# Reshaping a nanobody interface on an acidic, alanine-lined surface

One aspartate stands out on this target. It sits on a helix, and three side chains of the starting binder gather around it: a tyrosine, a lysine and a tryptophan. Beside it lie more acidic residues, and beyond them a strand and a second helix offer small, greasy alanines and a phenylalanine. A binder here has to satisfy both charge and grease.

The target is a histidine kinase from Duganella, and the sequence shown may be one domain of it. The binder is a nanobody. Everything below, structures and binding effects alike, comes from computation; nothing has been measured at the bench.

Target sequence: MQTSYSSKRVLIVDDNAQAADVASELLDLCGYQTAVAYGGQQGLQAAASFAPDVILLDLGMPGMDGFQLAAALRARPDFRDVALVAFSAWGDNFTRQRTRAAGFDQHLTKPASLDEIVDTIAAACHA

Starting binder: QVQLQESGGGLVQAGGSLRLSCAASGSFRSLKRMGWYRQAPGKQRELVAHSNSDGSTNYADSVKGRFTISRDNAKNTVYLQMNSLKPEDTAVYYCNAEALISPGYAEKYWGQGTQVTVSS

Structure prediction before any mutation:
């Protein structure tokens, strides 16, 4: 049995290479097409090259942070259909309000199980 | 763009052997790792084996001692020698490769899969 959502293209943007690689490996188990960018600037360039359906985006990156990257993406018409998922250690109401205001479709709090990541991706792609 | 071309699947009796190949072609700086996953009908895809460019390897416990991954970096090709095959090894086997595209940016690619069927 094959599922059509396993063909989704997921870009993970996180300056912590270990965390990014773990998330990518978990998504491999579901058959997603994945790419990893290890910083906000690299993430912006990767979005254009990889053409993701969804971006899992760490908020607290040095240099270009997750909010700045989201703003840069939302300013471009060619990324209007890309789902943005904030992937952050911070899950409080203030942070969730900030991510919603910044145009993120979903907020996922670290650490997250594979099921939580997959469910959040599905929710973000249907929104 | 990177493309992965798989070959070597088929039907084999239990106890038999098969050798899978996967060649990567296209535009990339380097291949960080290549490997194999498998997926049986109705089951979640699982790792079989990885081979990194430095020669290090990793195997799923279910295949250790029976499967051997090897890599020809000059040909950007990974091989999976599957010995002592069991009916539970029946699955679609997918080649996976992680390619460094630019500094700080890697993409993963999948082959289209090759069927391995092990009859009892």
């Amino acid at each position: 049995m094959q599922t059509s959502y396993s063909s989704k293209r997921v870009l993970i943007v996180d300056d912590n290479a270990q965390a990014a690689d773990v998330a990518s490996e978990l998504l491999d188990l579901c058959g997603y097409q994945t790419a990893v960018a290890y910083g906000g600037q690299q993430g912006l360039q990767a979005a254009a090259s990889f053409a993701p359906d969804v971006i899992l985006l760490d908020l607290g990156m040095p240099g270009m942070d997750g909010f700045q990257l989201a703003a840069a993406l939302r300013a471009r018409p060619d990324f209007r259909d890309v789902a943005l998922v904030a992937f952050s250690a911070w899950g409080d109401n203030f942070t969730r309000q900030r991510t919603r205001a910044a145009g993120f479709d979903q907020h996922l709090t670290k650490p997250a199980s594979l099921d939580e990541i997959v469910d959040t991706i599905a929710a973000a792609c249907h929104a | 763009q990177v493309q992965l071309q798989e070959s070597g699947g088929g039907l084999v009796q239990a106890g038999g052997s098969l050798r899978l190949s996967c060649a990567a072609s296209g535009s990339f700086r380097s291949l960080k790792r290549m490997g194999w996953y498998r997926q049986a009908p109705g089951k979640q895809r699982e790792l079989v084996a990885h081979s990194n460019s430095d020669g290090s390897t990793n195997y799923a416990d279910s295949v250790k001692g029976r499967f051997t991954i090897s890599r020809d970096n000059a040909k950007n090709t990974v091989y999976l020698q599957m010995n002592s095959l069991k009916p539970e090894d029946t699955a679609v086997y997918y080649c996976n490769a992680e390619a460094l595209i630019s500094p700080g940016y890697a993409e993963k690619y999948w082959g289209q899969g090759t069927q391995v069927t092990v009859s009892s």

Numbering simply counts along each chain, so it doesn't follow antibody schemes. The aspartate is D28 of the target; its acidic neighbours are D21 and E25, and the greasy side includes A35, A46 and F50. On the binder, the third CDR loop does most of the work. Each step below mutates the working design, the best version so far by predicted binding.

## Y105E

The first mutation replaces Y105, in the binder's CDR3, with glutamate. By the score, the variant is far inferior to the starting design, which remains the working design.

Y105 rests against the target's A35 and A46. With E105, the model finds no dependable placement for the residue. A likely reason is that a charged side chain suits these nonpolar alanines poorly, while tyrosine's aromatic ring suits them well.

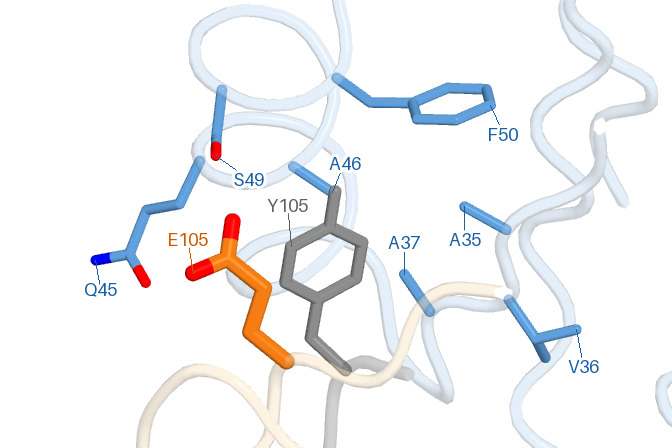
Y105E with target residues A35, A46 and F50, the variant laid onto the earlier design's pose; the old side chain is gray, the new one orange and the target blue. Dashes in these pictures mark polar contacts in a single prediction; a bond that most other predictions lack is treated as absent in the text.

## K108R

Near the end of CDR3, K108 becomes arginine. This variant is superior by the score and becomes the working design.

K108 hydrogen-bonds to the target's S24, forms a salt bridge with D28 and shares a backbone-to-backbone hydrogen bond with T34. R108 keeps both hydrogen bonds and now lies along S24, E25 and D28, though the salt bridge is no longer seen. Around it, K32 gains a salt bridge with D21, while Y37 and N96 gain hydrogen bonds to E25 and D28. E107 loses its contact with F50. Arginine is larger and still positive, which probably helps it cover more of this acidic patch.

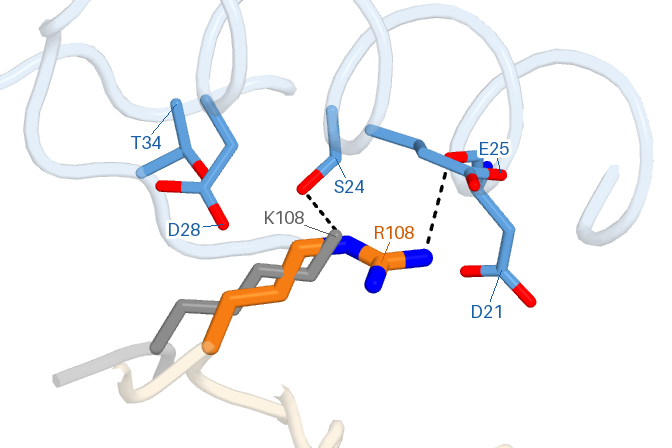
K108R beside target residues S24, E25, D28 and T34.

## Y105L, A106W and E107L

Three neighbouring CDR3 residues change together: Y105 to leucine, A106 to tryptophan and E107 to leucine. The result is far inferior to the working design, so none is kept.

In the working design, Y105 touches A35, V36, A37 and A46, A106 shares a backbone hydrogen bond with V36, and E107 lies against A35. None of the three replacements is placed with confidence. Bulky tryptophan may be hard to fit where alanine sat, but the trio cannot show which mutation does the harm.

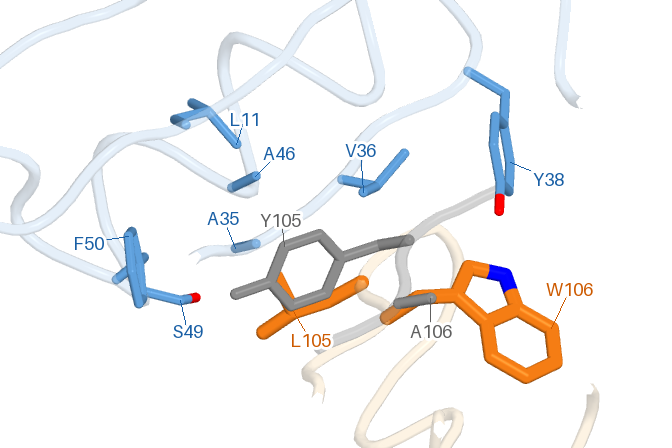
Y105L and A106W near target residues A35, V36, A46 and F50.

## R108N

Here the newly gained R108 becomes asparagine. The score drops sharply: the variant is far inferior, and R108 stays.

N108 still hydrogen-bonds to S24 and T34, but it no longer lies against E25 and D28. N96 also loses its hydrogen bond to D28, and E107 its contact with A35. Since asparagine is shorter and uncharged, the likely loss is the positive reach across the acidic helix.

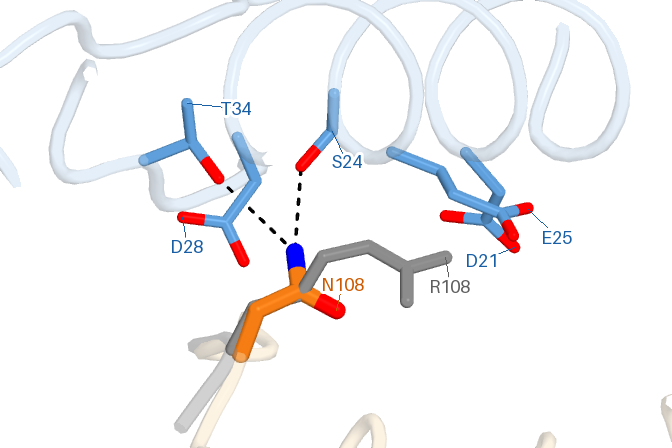
R108N facing target residues S24, E25, D28 and T34.

## Y105D and A106M

Y105 becomes aspartate while A106 becomes methionine. The pair scores far inferior to the working design and is dropped.

Y105's contacts with A35, V36, A37 and A46 and A106's backbone hydrogen bond with V36 are the features at stake, and the model gives neither new residue a trustworthy position. Aspartate, like glutamate before it, would set a negative charge against nonpolar alanines, a plausible cause. Methionine's share remains unknown.

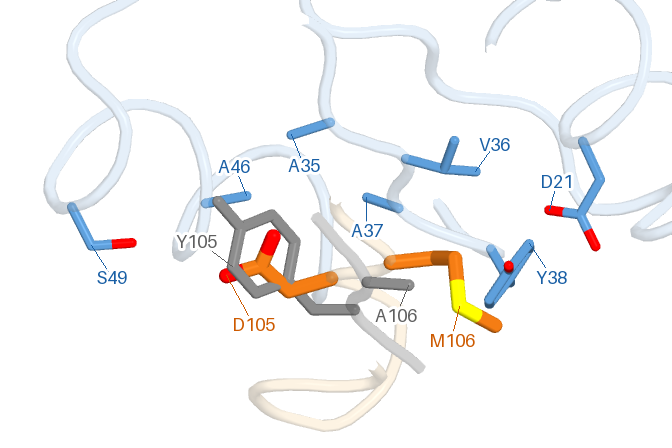
Y105D and A106M near target residues A35, V36, A37 and A46, the variant laid onto the earlier design's pose.

## E107R

E107, between the tyrosine region and R108, is swapped for arginine, reversing its charge. The variant is superior by the score and becomes the working design.

E107 touches only A35. R107 touches A35 and F50, even though it brings a positive charge close to the target's own R9. Y105 gives up its contacts with V36 and A37. Charge alone would not favour this mutation, so the larger side chain's added contact with F50 is the more likely benefit.

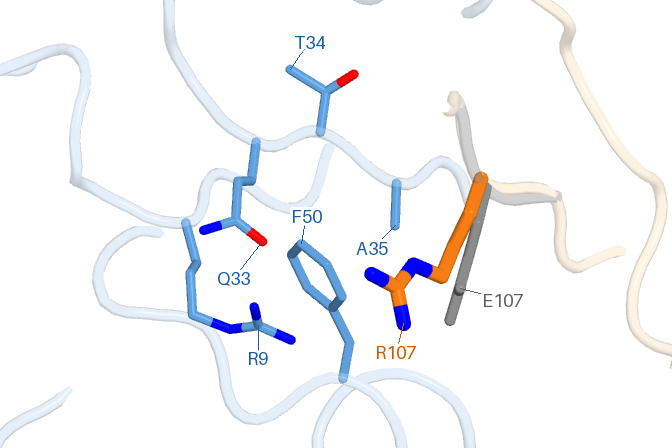
E107R with target residues R9, A35 and F50.

## E98D and R108D

Two CDR3 positions become aspartate, E98 and R108. Together they leave the design far inferior, and the working design stands.

E98 already holds a negative charge close to the target's D21, and E98D keeps that charge. R108 spans S24, E25 and D28, with a salt bridge to D28 and a backbone hydrogen bond with T34. Neither aspartate is placed reliably. R108D would put negative against negative, a probable source of trouble, though the two mutations are not tested apart.

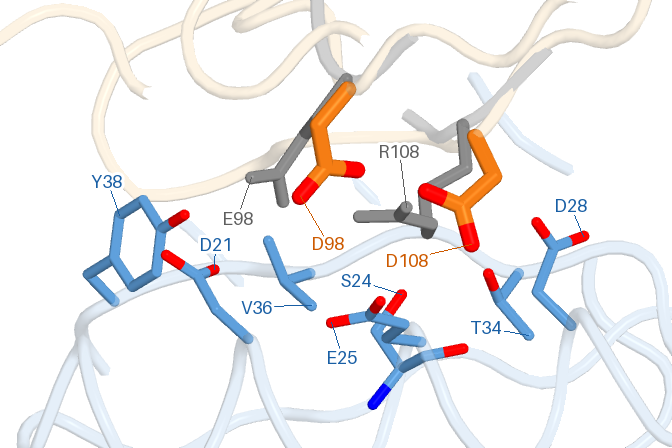
E98D and R108D near target residues D21, S24, E25 and D28, the variant laid onto the earlier design's pose.

## R33I

R33, in CDR1, becomes isoleucine. The score barely distinguishes the variant from the working design, so the mutation is not carried forward.

R33 forms a salt bridge with the target's E25, whereas I33 makes no lasting contact. R108 also loses its salt bridge with D28. On paper that is a clear loss, yet the predicted binding hardly moves. Perhaps these charge pairs contribute little here; the contacts alone do not settle it.

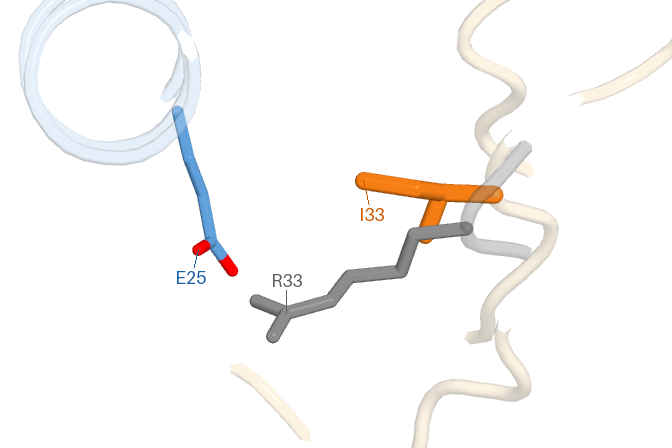
R33I beside target residue E25.

## E98L, I101M and A106G

Three CDR3 mutations arrive together: E98 to leucine, I101 to methionine and A106 to glycine. The combination is superior by the score and becomes the working design.

L98 now lies against D21, where E98 had set like charge near like. Position 101 has no lasting target contact before or after, and G106 keeps the backbone hydrogen bond with V36. R108 gains side-chain hydrogen bonds to S24 and to the backbone of D21, while its salt bridge with D28 disappears. Relief from the repulsion at D21 is a reasonable explanation, but the credit belongs to the set.

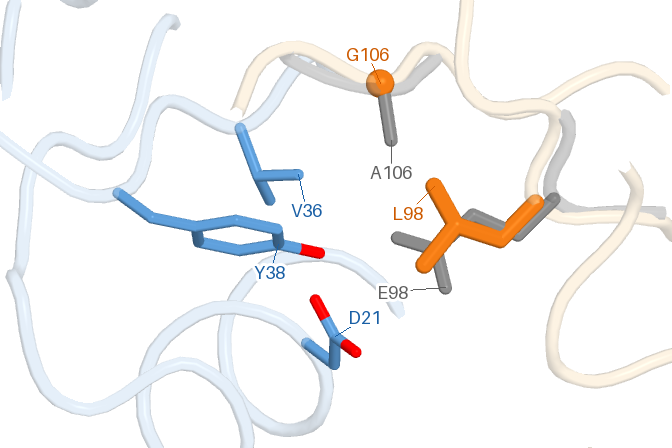
E98L and A106G near target residues D21, V36 and Y38.

## R33I and S102A

R33I returns, this time alongside S102A in CDR3. The pair is superior to the working design and replaces it.

R33's salt bridge with E25 gives way to I33 resting on D21, and Y37 now also touches E25. Position 102 has no steady target contact with either residue. R33I made almost no difference in an earlier background, so the gain may depend on its new surroundings, on S102A or on both. The contacts do not separate these possibilities.

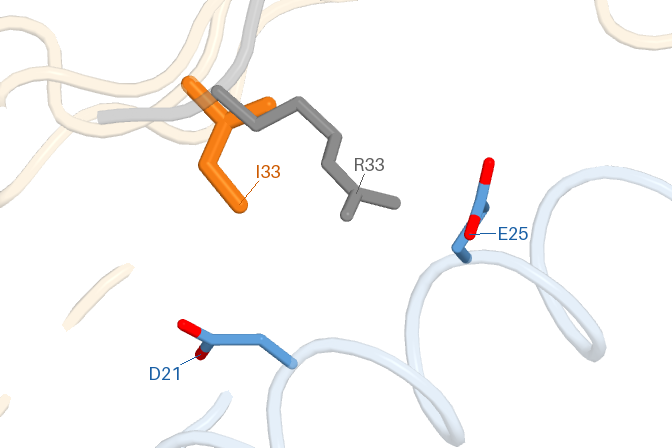
R33I with target residues D21 and E25.

## G104A

G104, in CDR3, gains a single methyl group by becoming alanine. The variant is inferior by the score, and glycine stays.

G104 shares a backbone hydrogen bond with the target's Y38. A104 loses it and only grazes Q42 and Q45. Y105 picks up A35 and R107 a hydrogen bond to Q33, but R107 lets go of A35 and Q44 of Q2. Even a small side chain may disturb the close backbone approach here.

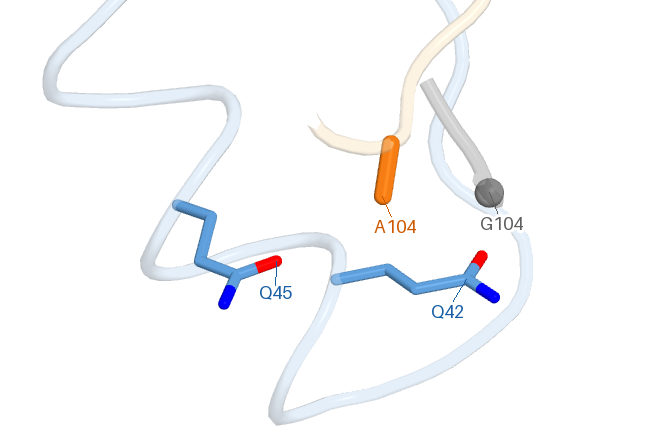
G104A near target residues Q42 and Q45, the old binder laid onto the new pose.

## N96G, Y105W and R108E

This step combines N96G, Y105W and R108E, all in CDR3. The outcome is far inferior to the working design, which is unchanged.

N96 hydrogen-bonds to D28, Y105 now sits against A46, S49 and F50, and R108 grips the acidic helix. No replacement gets a believable position. Turning R108 negative beside E25 and D28 is the most obvious hazard, but the other two mutations could also contribute.

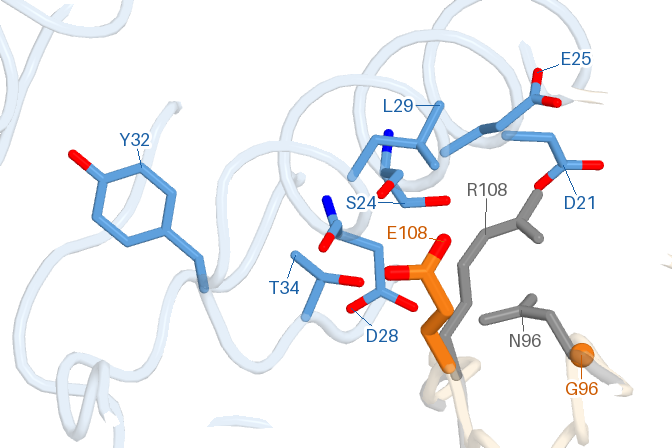
N96G and R108E near target residues S24, E25, D28 and T34, the variant laid onto the earlier design's pose.

## L98G and R107K

L98 becomes glycine and R107 becomes lysine. By the score, the double mutant is far inferior, and both original residues remain.

G98 loses contact with D21, while K107 still touches A35 and F50. Y105 gains A35 and R108 regains a salt bridge with D28, but I33 leaves D21, Q44 leaves Q2 and R108 loses its hydrogen bond to D21's backbone. Glycine offers no side chain to replace leucine's contact, which may account for much of the drop; lysine's part is unresolved.

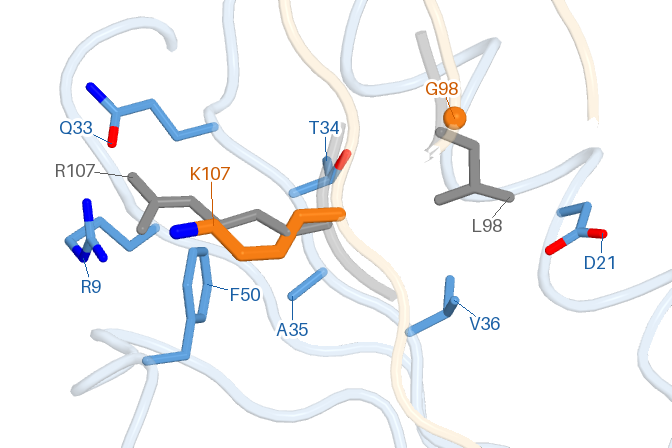
L98G and R107K near target residues D21, A35 and F50.

## L98V and G104L

L98 shortens to valine while G104 grows to leucine. The result is far inferior to the working design, so neither is kept.

V98 loses D21 and makes only a slight contact with Y38. L104 keeps the backbone hydrogen bond with Y38 and adds contacts with Y38 and Q42. K32 now touches Y38 without hydrogen-bonding to it, and Y105 gains A35. N96 loses its hydrogen bond to D28, and Q44 its contact with Q2. Extra contact at 104 evidently does not rescue the design; crowding by leucine is one possible reason.

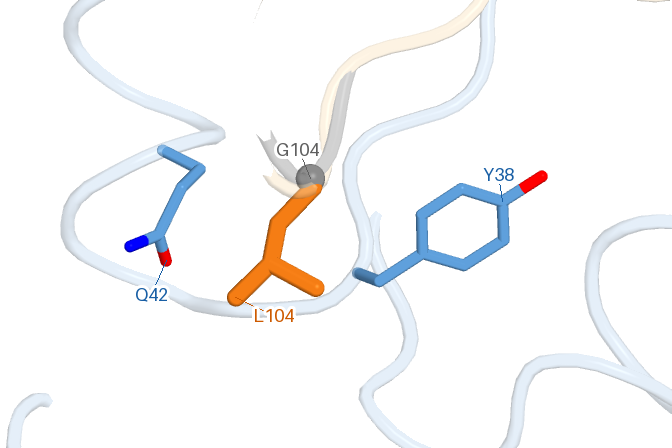
G104L against target residues Y38 and Q42.

## Y105W and G106Q

Y105 becomes tryptophan and G106 becomes glutamine. This pair, too, is far inferior by the score, and the working design holds.

Y105's contacts with A46, S49 and F50 and G106's backbone hydrogen bond with V36 are both put at risk, and the model places neither new residue with certainty. Both side chains are larger than those they replace, so a lack of room is plausible, but the pair does not reveal which one matters more.

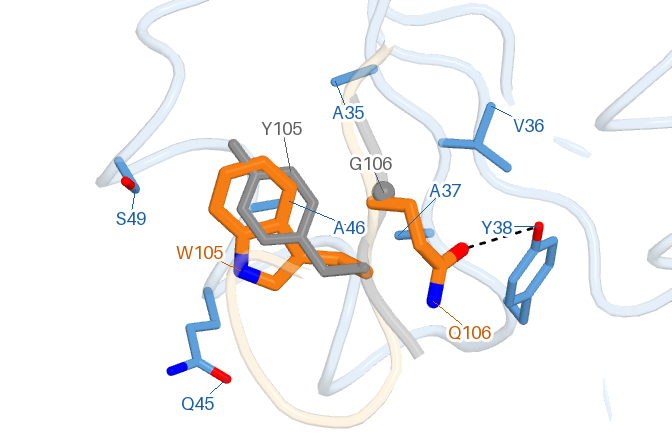
Y105W and G106Q near target residues A35, V36, A46 and S49.

## I33R and S56T

I33 reverts to arginine, together with S56T in CDR2. The variant is inferior to the working design, and isoleucine stays.

R33 recovers its salt bridge with E25 but gives up I33's contact with D21, and Q44 loses Q2. Position 56 touches nothing steadily either way. The regained charge pair apparently does not repay what is lost, though S56T may also play a part.

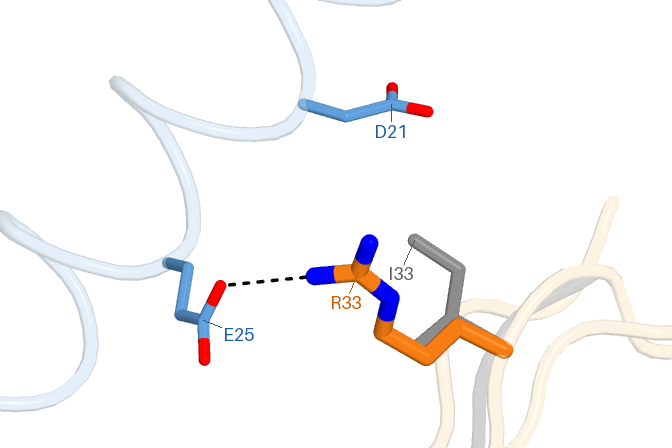
I33R with target residues D21 and E25.

## The best design

The best design overall is the one holding R33I, E98L, I101M, S102A, A106G, E107R and K108R. It is far superior to the starting binder by the score, and the model is confident of its interface.

Final binder: QVQLQESGGGLVQAGGSLRLSCAASGSFRSLKIMGWYRQAPGKQRELVAHSNSDGSTNYADSVKGRFTISRDNAKNTVYLQMNSLKPEDTAVYYCNALALMAPGYGRRYWGQGTQVTVSS

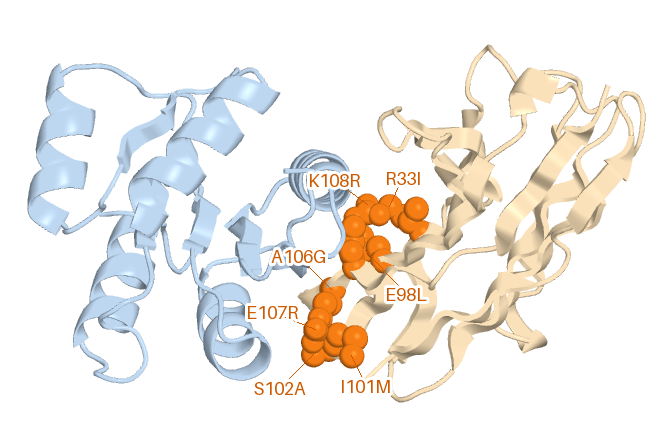
The whole final complex, target pale blue and binder pale orange, with the side chains that differ from the start as orange spheres.

## What this target wants from a binder

The predictions favor an interface centred on CDR3. Position 108 wants a long, positive side chain along S24, E25 and D28: arginine beats lysine, asparagine alone fails badly, and both acidic replacements fail in combinations.

Position 105 favors tyrosine against the alanines and F50. Glutamate alone is far worse; leucine, aspartate and tryptophan also fail, though always with other mutations. At 107, arginine's contact with A35 and F50 seems to outweigh its closeness to R9.

Near D21, position 98 appears to suit leucine better than an acid, glycine or valine, but every test there includes another mutation. Isoleucine at 33 looks useful only in the right background, and a salt bridge to E25 is no guarantee of better predicted binding.

Positions 104 and 106 bring the backbone close to Y38 and V36. Glycine is favored at 104, and a small residue seems best at 106, where the larger ones appear only in failed combinations. Above all, avoid negative charge at 105 or 108, and be wary of bulk where the backbone itself makes the contact.